A Minibinder Against an Actinomycete AcrR Family Regulator

A histidine, able both to stack against aromatic rings and to form hydrogen bonds, stood out in the mostly helical binding site of the target, an AcrR family transcriptional regulator from Actinomycetes. A 71-residue minibinder was altered against this site by single replacements, each mutant being compared with the best design so far, termed the working design. All complexes were modeled, and all binding outcomes were predicted from those models rather than measured.

Target sequence: MTTPSRRAAALPPEERREALIAATLPLVLEHGTDVSTRLIAEAAGVAEGTIFRVFPSKQDLMEAVLASAFDPSTVVDAIAELDRTAPLEDRLVAAVELMQARGRRIAGLMHAFAAHGSLPHREHDRDRGWRIRASEARVVDALALLVDPDRDELRCSPQETARRLRLITLALSSHRLVDTEPLPPTEIVSLLLDGLRRRDTAPPRPAHTMEVPAC

Starting binder sequence: DFIVNVFLEFLKGVLENPGFRYTRKQLERMLRFFESYVPDDPEALEELRRRFRKAMRRLEASGSFADEDDE

The predicted pose of the binder on its target:
Amino acid sequence: MTTPSRRAAALPPEERREALIAATLPLVLEHGTDVSTRLIAEAAGVAEGTIFRVFPSKQDLMEAVLASAFDPSTVVDAIAELDRTAPLEDRLVAAVELMQARGRRIAGLMHAFAAHGSLPHREHDRDRGWRIRASEARVVDALALLVDPDRDELRCSPQETARRLRLITLALSSHRLVDTEPLPPTEIVSLLLDGLRRRDTAPPRPAHTMEVPAC
Amino acid sequence: DFIVNVFLEFLKGVLENPGFRYTRKQLERMLRFFESYVPDDPEALEELRRRFRKAMRRLEASGSFADEDDE
């Protein structure tokens, strides 16, 4: 007497997994890890039983949601889509905003897990290598591409500029270095660029480039 | 590092938002969770633990822990 969902049966297993994670993440942020699998199924447009054909348990789904949040792919893709013809300051402000939003999302998920659910404790999730997959080198590489059009105006390589931007953003967004507020993205970018812009626009000489870089 | 910075952002939420009340046990479990991502990095482990102890002292001083079942 059951009528199977024709749409659920049409998606490949990998795409079904990703869709469930994507539908679940905002519900966890809003309701905590106690959110019902019925609500998740409604948000994902699938039958509730479909969840358990993909994830052996609700806990496995919650662990996948957390792992997805640490994966930098979403922020890397968003940075890659920024308009490289915009002024450098505007590009970097947008990138800082994207990195800050990622940090807030991860922190929100951690609060949801701490308050309402069992924390992931499966050390064997190392098969997914998420410490390695959370490699921030991909974020730095995306930022370096964003900087590259203006490389001749900067004292450091695009890669080093990107590394410093990421480091400063993390330090000033998540630390209490100022009284009560993280610095706005415009202030973070201003601090970086004031230290990295060339003072004079005179063309560099070849002999000058043989010295140790000011980086 | 990234893991340390995420933990600090978590702790900032604990300290600055009155709606985030946690038991001591919940926060200790959270510390162990973050430690599991840096098991062979003594500098990161020490930083996590140092920041945790500082946060715990502030929460104790302000009476901000949620109640546990230690009645």
């Amino acid at each position: 007497m059951t009528t199977p969902s024709r749409r659920a049966a049409a998606l490949p297993p990998e795409e079904r997994r990703e869709a469930l994670i994507a539908a679940t993440l905002p519900l966890v942020l809003e309701h905590g890890t106690d959110v019902s699998t019925r609500l998740i199924a409604e948000a994902a447009g699938v039958a509730e039983g479909t969840i358990f054909r993909v994830f052996p348990s609700k806990q496995d789904l919650m662990e996948a949601v957390l792992a997805s949040a640490f994966d930098p792919s979403t922020v890397v893709d968003a940075i890659a889509e920024l308009d490289r013809t915009a002024p450098l300051e505007d590009r970097l402000v947008a990138a800082v905003e994207l990195m800050q939003a990622r940090g807030r999302r991860i922190a929100g998920l951690m609060h949801a897990f701490a308050a309402h659910g069992s924390l992931p404790h499966r050390e064997h999730d190392r098969d997914r290598g998420w410490r390695i997959r959370a490699s921030e080198a991909r974020v730095v590489d995306a930022l370096a591409l964003l900087v590259d059009p203006d490389r001749d105006e900067l004292r450091c390589s695009p890669q080093e500029t990107a590394r410093r931007l990421r480091l400063i953003t993390l330090a000033l967004s998540s630390h209490r270095l100022v009284d009560t507020e993280p610095l706005p993205p415009t202030e973070i970018v201003s601090l970086l660029l004031d230290g990295l812009r060339r003072r004079d626009t005179a063309p560099p000489r070849p002999a000058h480039t043989m010295e140790v870089p000011a980086c | 590092d990234f893991i340390v910075n995420v933990f600090l952002e978590f702790l900032k939420g604990v300290l600055e938002n009155p709606g985030f009340r946690y038991t001591r046990k919940q926060l200790e479990r959270m510390l162990r969770f973050f430690e599991s991502y840096v098991p062979d990095d003594p500098e990161a482990l020490e930083e996590l633990r140092r920041r945790f102890r500082k946060a715990m002292r502030r929460l104790e001083a302000s009476g901000s822990f949620a109640d546990e079942d230690d009645e």

That histidine, His111, lay beside the target's Met110 and Ala114, and a nonpolar surface continued across Ile106 and Phe70. The starting binder covered this region with its first two helices and the loop between them.

1. Replacing the binder's Ile3 with Leu was predicted to render it less potent at binding than the working design. Ile3, in the first helix, had rested against the target's Phe70, whereas the mutant could not be placed reliably on the target. Leucine is equally large and nonpolar but branches farther from the backbone, so shape may have mattered here. Ile3 was retained.

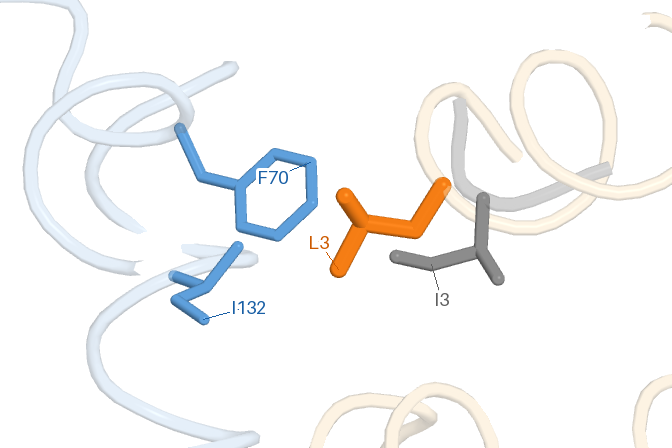
Ile3 to Leu near the target's Phe70 and Ile132, with the old side chain in gray, the new one in orange and target residues in blue. Throughout, dashed lines are the polar contacts of just the one model drawn; the text follows the consensus of the predictions, so the two can differ.

2. Relative to the working design, Val6 to Asn made a poorer predicted binder. Val6, one turn farther along the helix, had contacted the target's Ile106, and the mutant's position was uncertain. An amide set against a hydrocarbon side chain gives up water without gaining a hydrogen-bond partner, a plausible reason for the loss. The replacement was discarded.

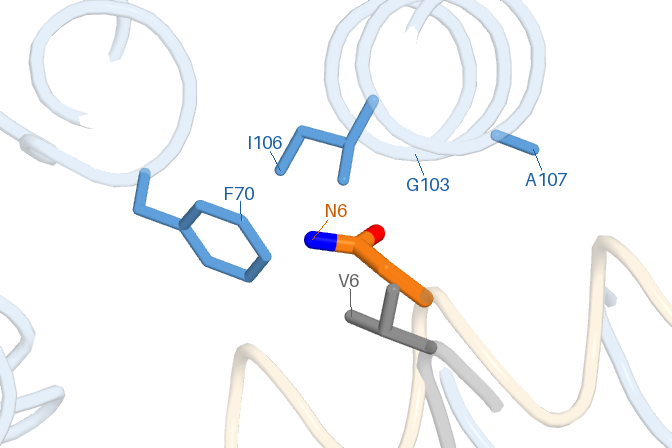
Val6 to Asn, overlaid on the earlier pose, near the target's Phe70, Ile106 and Ala107.

3. With Phe2 to Asn, the modeled complex seemed more loosely bound. The binder's ring, at the start of the first helix, had lain among the target's Phe70, Arg102, Ile106 and Glu136. No dependable arrangement emerged for the mutant. Although some of these neighbors were charged, a small polar group probably could not substitute for a broad nonpolar face, and Phe2 stayed.

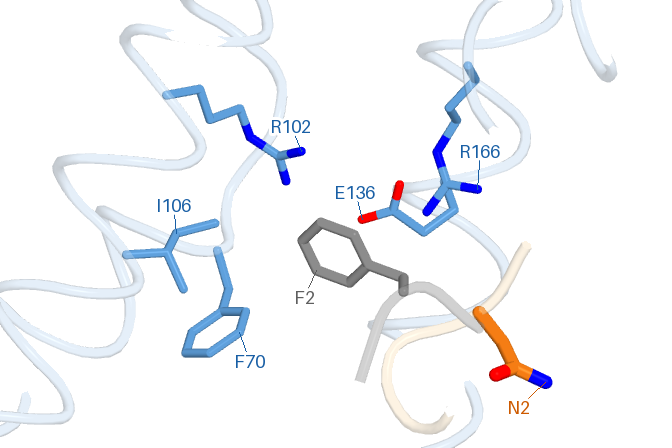
Phe2 to Asn among the target's Phe70, Arg102, Ile106, Glu136 and Arg166.

4. Ile3 to Trp was likewise expected to leave the binder less potent than the working design. How the indole would meet the target's Phe70, the partner of Ile3, remained unresolved. Since both an isomer and a much larger aromatic had fared worse, this position appeared to prefer the particular shape of isoleucine, which was again kept.

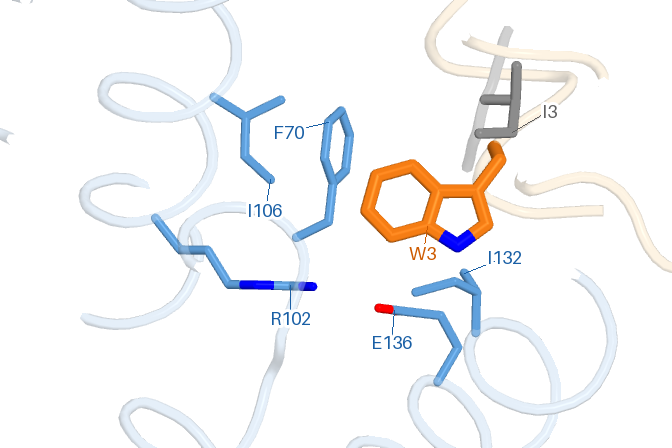
Ile3 to Trp near the target's Phe70, Ile106 and Ile132.

5. Against the working design, Glu9 to Pro gave a weaker predicted binder. Glu9 had reached from the middle of the first helix to the target's Ser174, while the mutant had no well-defined placement. Proline lacks that reach and also removes a backbone hydrogen-bond donor, so lost contact and helix distortion could both have contributed. It was not adopted.

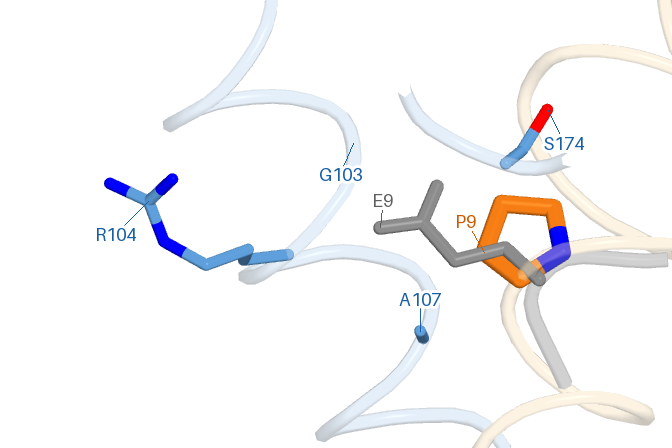
Pro in place of Glu9, overlaid on the earlier pose, near the target's Arg104, Ala107 and Ser174.

6. With Phe33 to Met, the computed complex appeared less tightly held. Phe33, in the binder's second helix, had fitted against the target's Leu66, Met110 and Pro120. The mutant's contacts could not be established, but a flexible chain might fill this nonpolar patch less well than a rigid, flat ring. Phe33 remained.

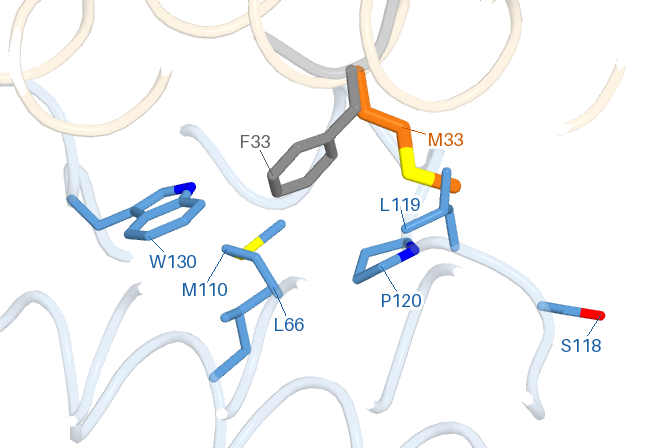
Phe33 to Met, overlaid on the earlier pose, near the target's Leu66, Met110, Leu119 and Pro120.

7. Leu15 to Gln was predicted to leave the binder about as potent as the working design. Leu15, late in the first helix, had made no persistent contact with the target, and the mutant's placement was uncertain. The position presumably contributed little to the interface at this stage. With no gain, leucine was retained.

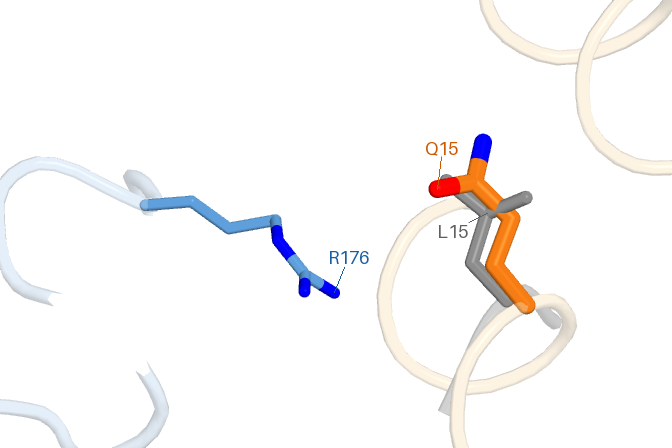
Leu15 to Gln, overlaid on the earlier pose, near the target's Arg176.

8. Compared with the working design, Phe34 to Leu produced a poorer binder in the prediction. Phe34, in the second helix, had leaned on the target's Met110, and the mutant could not be positioned with confidence. Aromatic rings associate favorably with methionine, and the smaller leucine may have lost that interaction or some support within the binder itself. The replacement was dropped.

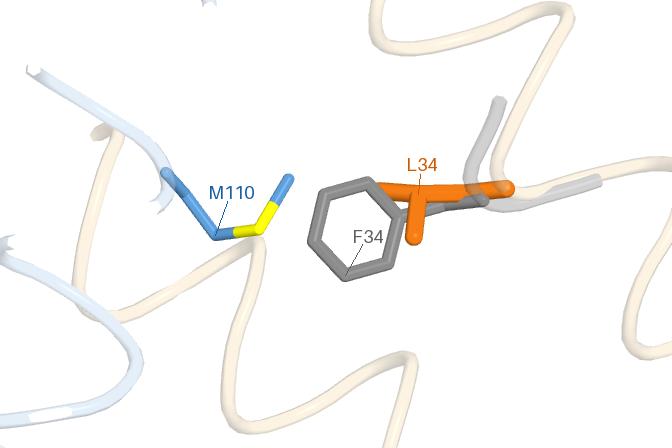
Phe34 to Leu, overlaid on the earlier pose, beside the target's Met110.

9. With Tyr22 to Gln, the predicted association seemed looser. From the loop between the first two helices, Tyr22 had hydrogen-bonded to the target's His111 while lying against that residue, Ala114 and Ala115. No reliable binding arrangement was found for the mutant. Glutamine can form hydrogen bonds, but probably lacked the reach and flat surface to do both jobs, so Tyr22 stayed.

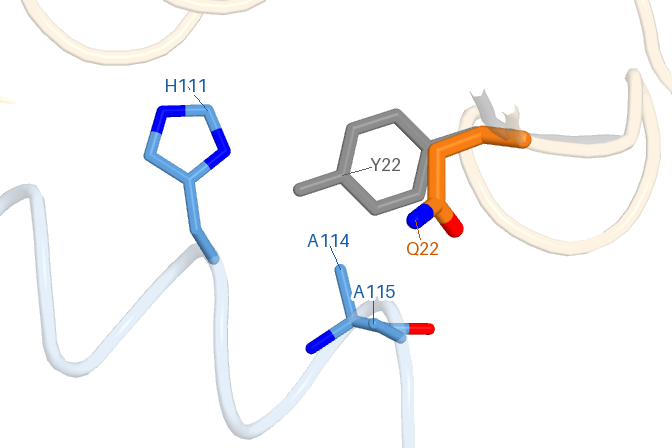
Tyr22 to Gln, overlaid on the earlier pose, near the target's His111, Ala114 and Ala115.

10. Met30 to Val was predicted to render the binder far more potent than the working design. Met30, in the second helix, had pressed against the target's Met110, Ala114 and Leu119, which valine only grazed. Elsewhere, the binder's Glu9 gained contact with the target's Arg104, and its Phe33 with the target's Phe70. The shorter side chain may have let the binder settle more comfortably, with the benefit appearing at other positions. This mutant became the working design.

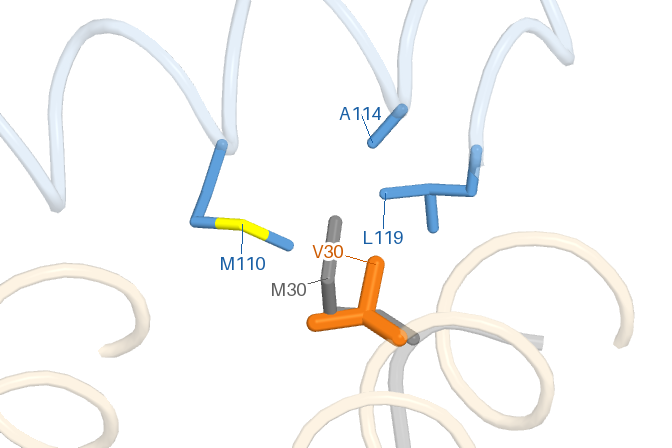
Met30 to Val facing the target's Met110, Ala114 and Leu119.

11. Relative to the new working design, Tyr22 to Phe made a much poorer predicted binder. Tyr22 had been hydrogen-bonding to both the side chain and the backbone of the target's His111, and the mutant could not be placed dependably. Only the hydroxyl had been removed. Together with the glutamine result, this suggested that the position needed a ring and its polar tip in combination. Tyrosine was kept.

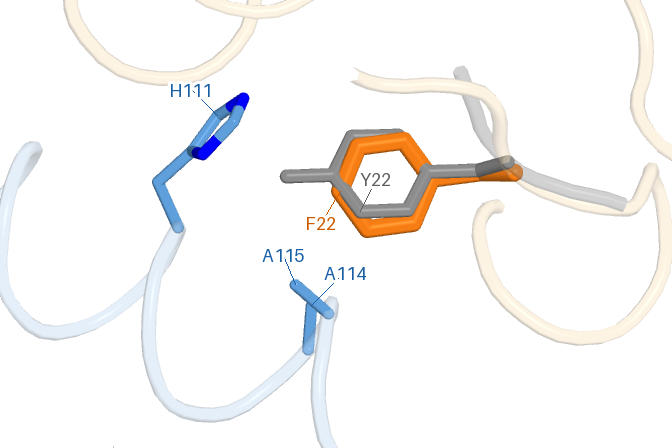
Tyr22 to Phe beside the target's His111, Ala114 and Ala115.

12. With Leu15 to Ile, the modeled complex seemed about as tightly bound as before. In this working design the binder's Leu15 had touched the target's Leu177, whereas isoleucine made no lasting contact. That interaction was apparently dispensable, in keeping with the earlier tolerance of glutamine. The replacement was not carried forward.

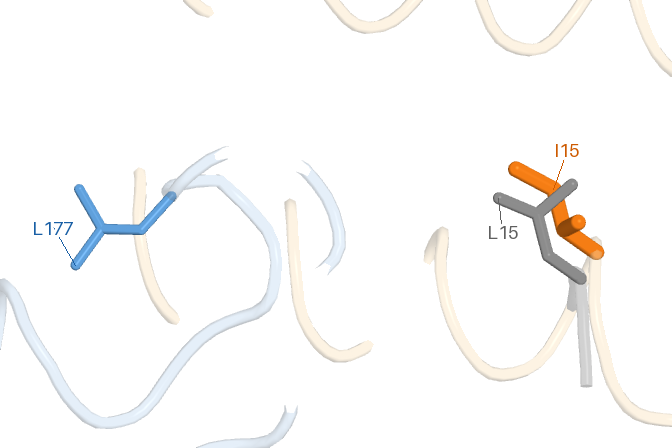
Leu15 to Ile near the target's Leu177.

13. Gly13 to Leu was expected to make the binder far less potent than the working design. Gly13, in the first helix, had just brushed the target's His111, and the mutant's position was unresolved. Having no side chain, glycine probably allowed the helix to approach closely, while leucine would have crowded the histidine and its partners. Gly13 was preserved.

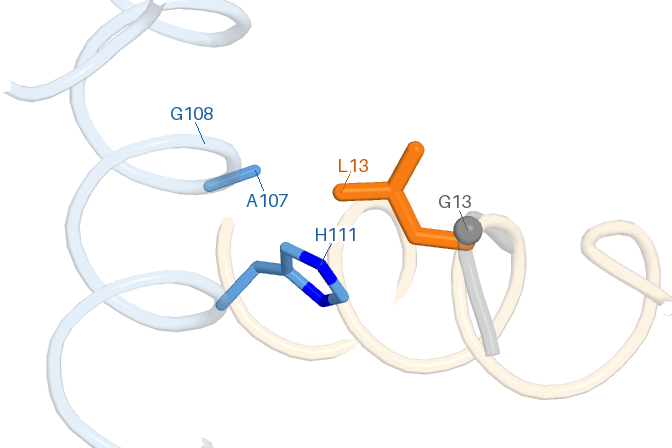
Gly13 to Leu opposite the target's Ala107, Gly108 and His111.

14. Against the working design, Glu9 to Ser yielded a weaker predicted binder. Glu9 had lain along the target's Arg104 and Ala107, but serine made only glancing contact with Ala107, Ser174 and His175. The binder's Lys54 also lost contact with the target's Leu177. As with proline, a short residue apparently could not span the gap, and the loss of negative charge near Arg104 may have added to the cost. Glu9 remained.

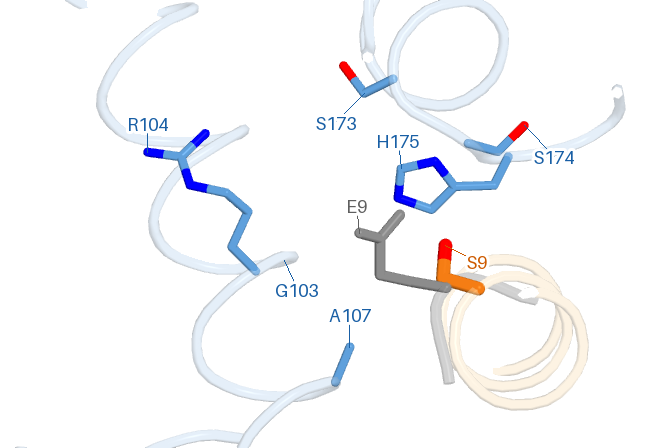
Glu9 to Ser among the target's Arg104, Ala107, Ser174 and His175.

15. With Arg29 to Val, the computed complex appeared roughly as tightly bound. Arg29, in the second helix, had skimmed the target's Gly117 and Leu119, and valine settled more fully against Leu119. This added nonpolar contact brought no clear advantage, for reasons the contacts did not reveal. Arginine was retained.

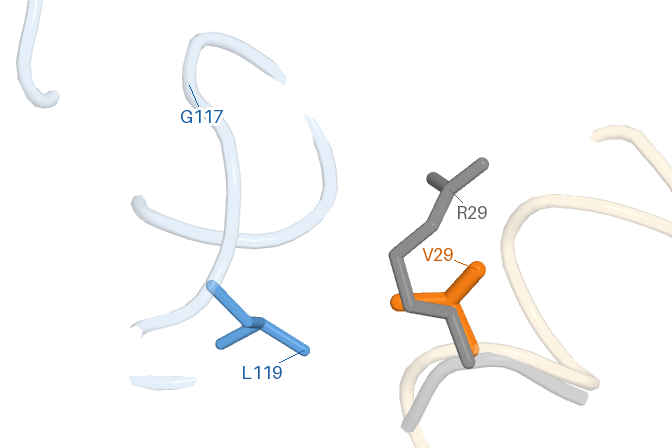
Arg29 to Val near the target's Gly117 and Leu119.

16. Tyr37 to Leu was predicted to render the binder more potent than the working design. At the end of the second helix, leucine kept the tyrosine's contacts with the target's Phe70, Arg128 and Ile132 and added Gly129. The binder's Asp1 gained a salt bridge to the target's Arg133, Phe2 reached Ile132, and Ile3 exchanged Phe70 for Arg133, while Lys54 lost contact with the target's Leu177. A more compact side chain may have let the binder draw closer to the helix bearing Ile132 and Arg133. This mutant became the working design.

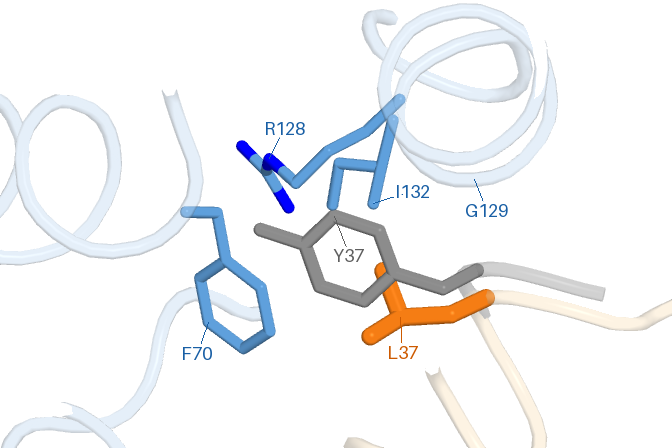
Tyr37 to Leu among the target's Phe70, Arg128, Gly129 and Ile132.

17. Relative to the working design, Phe20 to Arg made an essentially equivalent predicted binder. Both side chains lay against the target's His111 from the binder's loop, perhaps because guanidinium, like a ring, is flat. The binder's Pro39 gained contact with the target's Arg126, while Tyr22 lost its hydrogen bond to the His111 backbone, suggesting that this particular bond was expendable or its loss offset. Phe20 stayed.

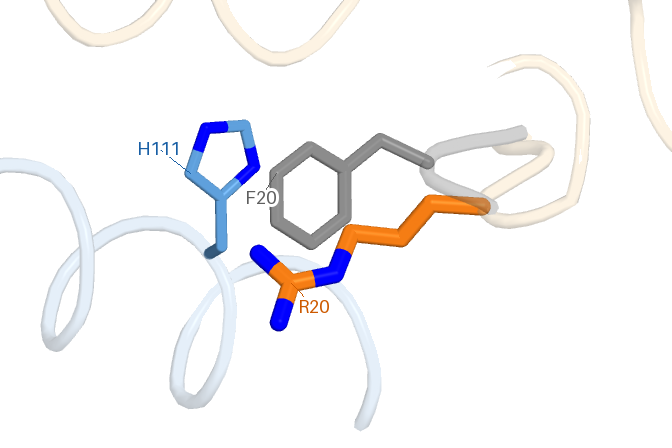
Phe20 to Arg beside the target's His111.

18. With Lys12 to Arg, the modeled complex seemed about as firmly bound. Lys12, in the first helix, had lightly touched the target's Val178, and arginine touched His175 just as lightly. Exchanging one long, positive side chain for another presumably mattered little at the edge of the interface, and lysine was kept.

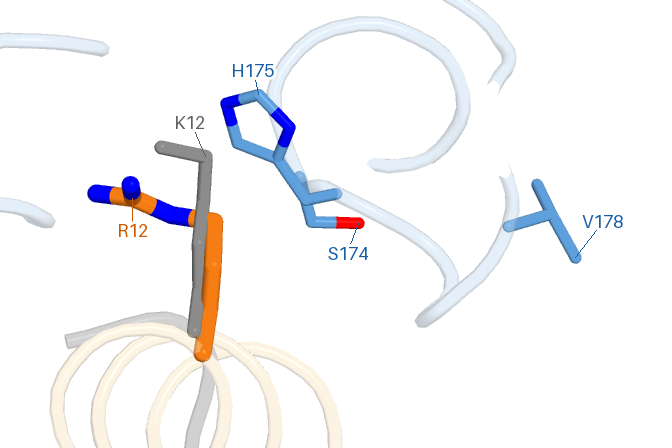
Lys12 to Arg near the target's Ser174, His175 and Val178.

The best design overall carried Met30 to Val and Tyr37 to Leu. It was predicted to bind far better than the starting design, and its interface was modeled with confidence.

Final binder sequence: DFIVNVFLEFLKGVLENPGFRYTRKQLERVLRFFESLVPDDPEALEELRRRFRKAMRRLEASGSFADEDDE

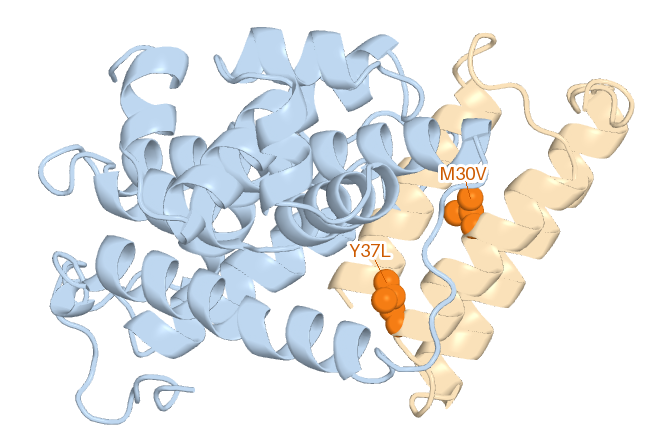
The final complex, with the target in pale blue, the binder in pale orange and the side chains of Val30 and Leu37 as orange spheres.

For this target, the predictions favored broad nonpolar coverage together with hydrogen bonding at His111. Around that histidine, they favored tyrosine at binder position 22, with both ring and hydroxyl, and glycine at position 13. The binder's Phe10 and Gln26 also engaged this helix, although neither was varied. Over the target's Leu66, Phe70, Ile106, Met110 and Ile132, they favored phenylalanine at binder positions 2, 33 and 34, isoleucine at 3 and valine at 6. Position 9 was best served by a long, acidic glutamate reaching the target's Arg104 and Ser174.

At positions 30 and 37, the predictions favored compact aliphatic residues, valine and leucine, over the larger originals. Positions 12, 15, 20 and 29 tolerated the replacements tried but gained nothing clear from them. The predictions argued against small polar groups on the nonpolar face, removal of the contacting rings at 2, 22, 33 and 34, bulk at 3 or 13, proline or serine at 9, and loss of the Tyr22 hydroxyl.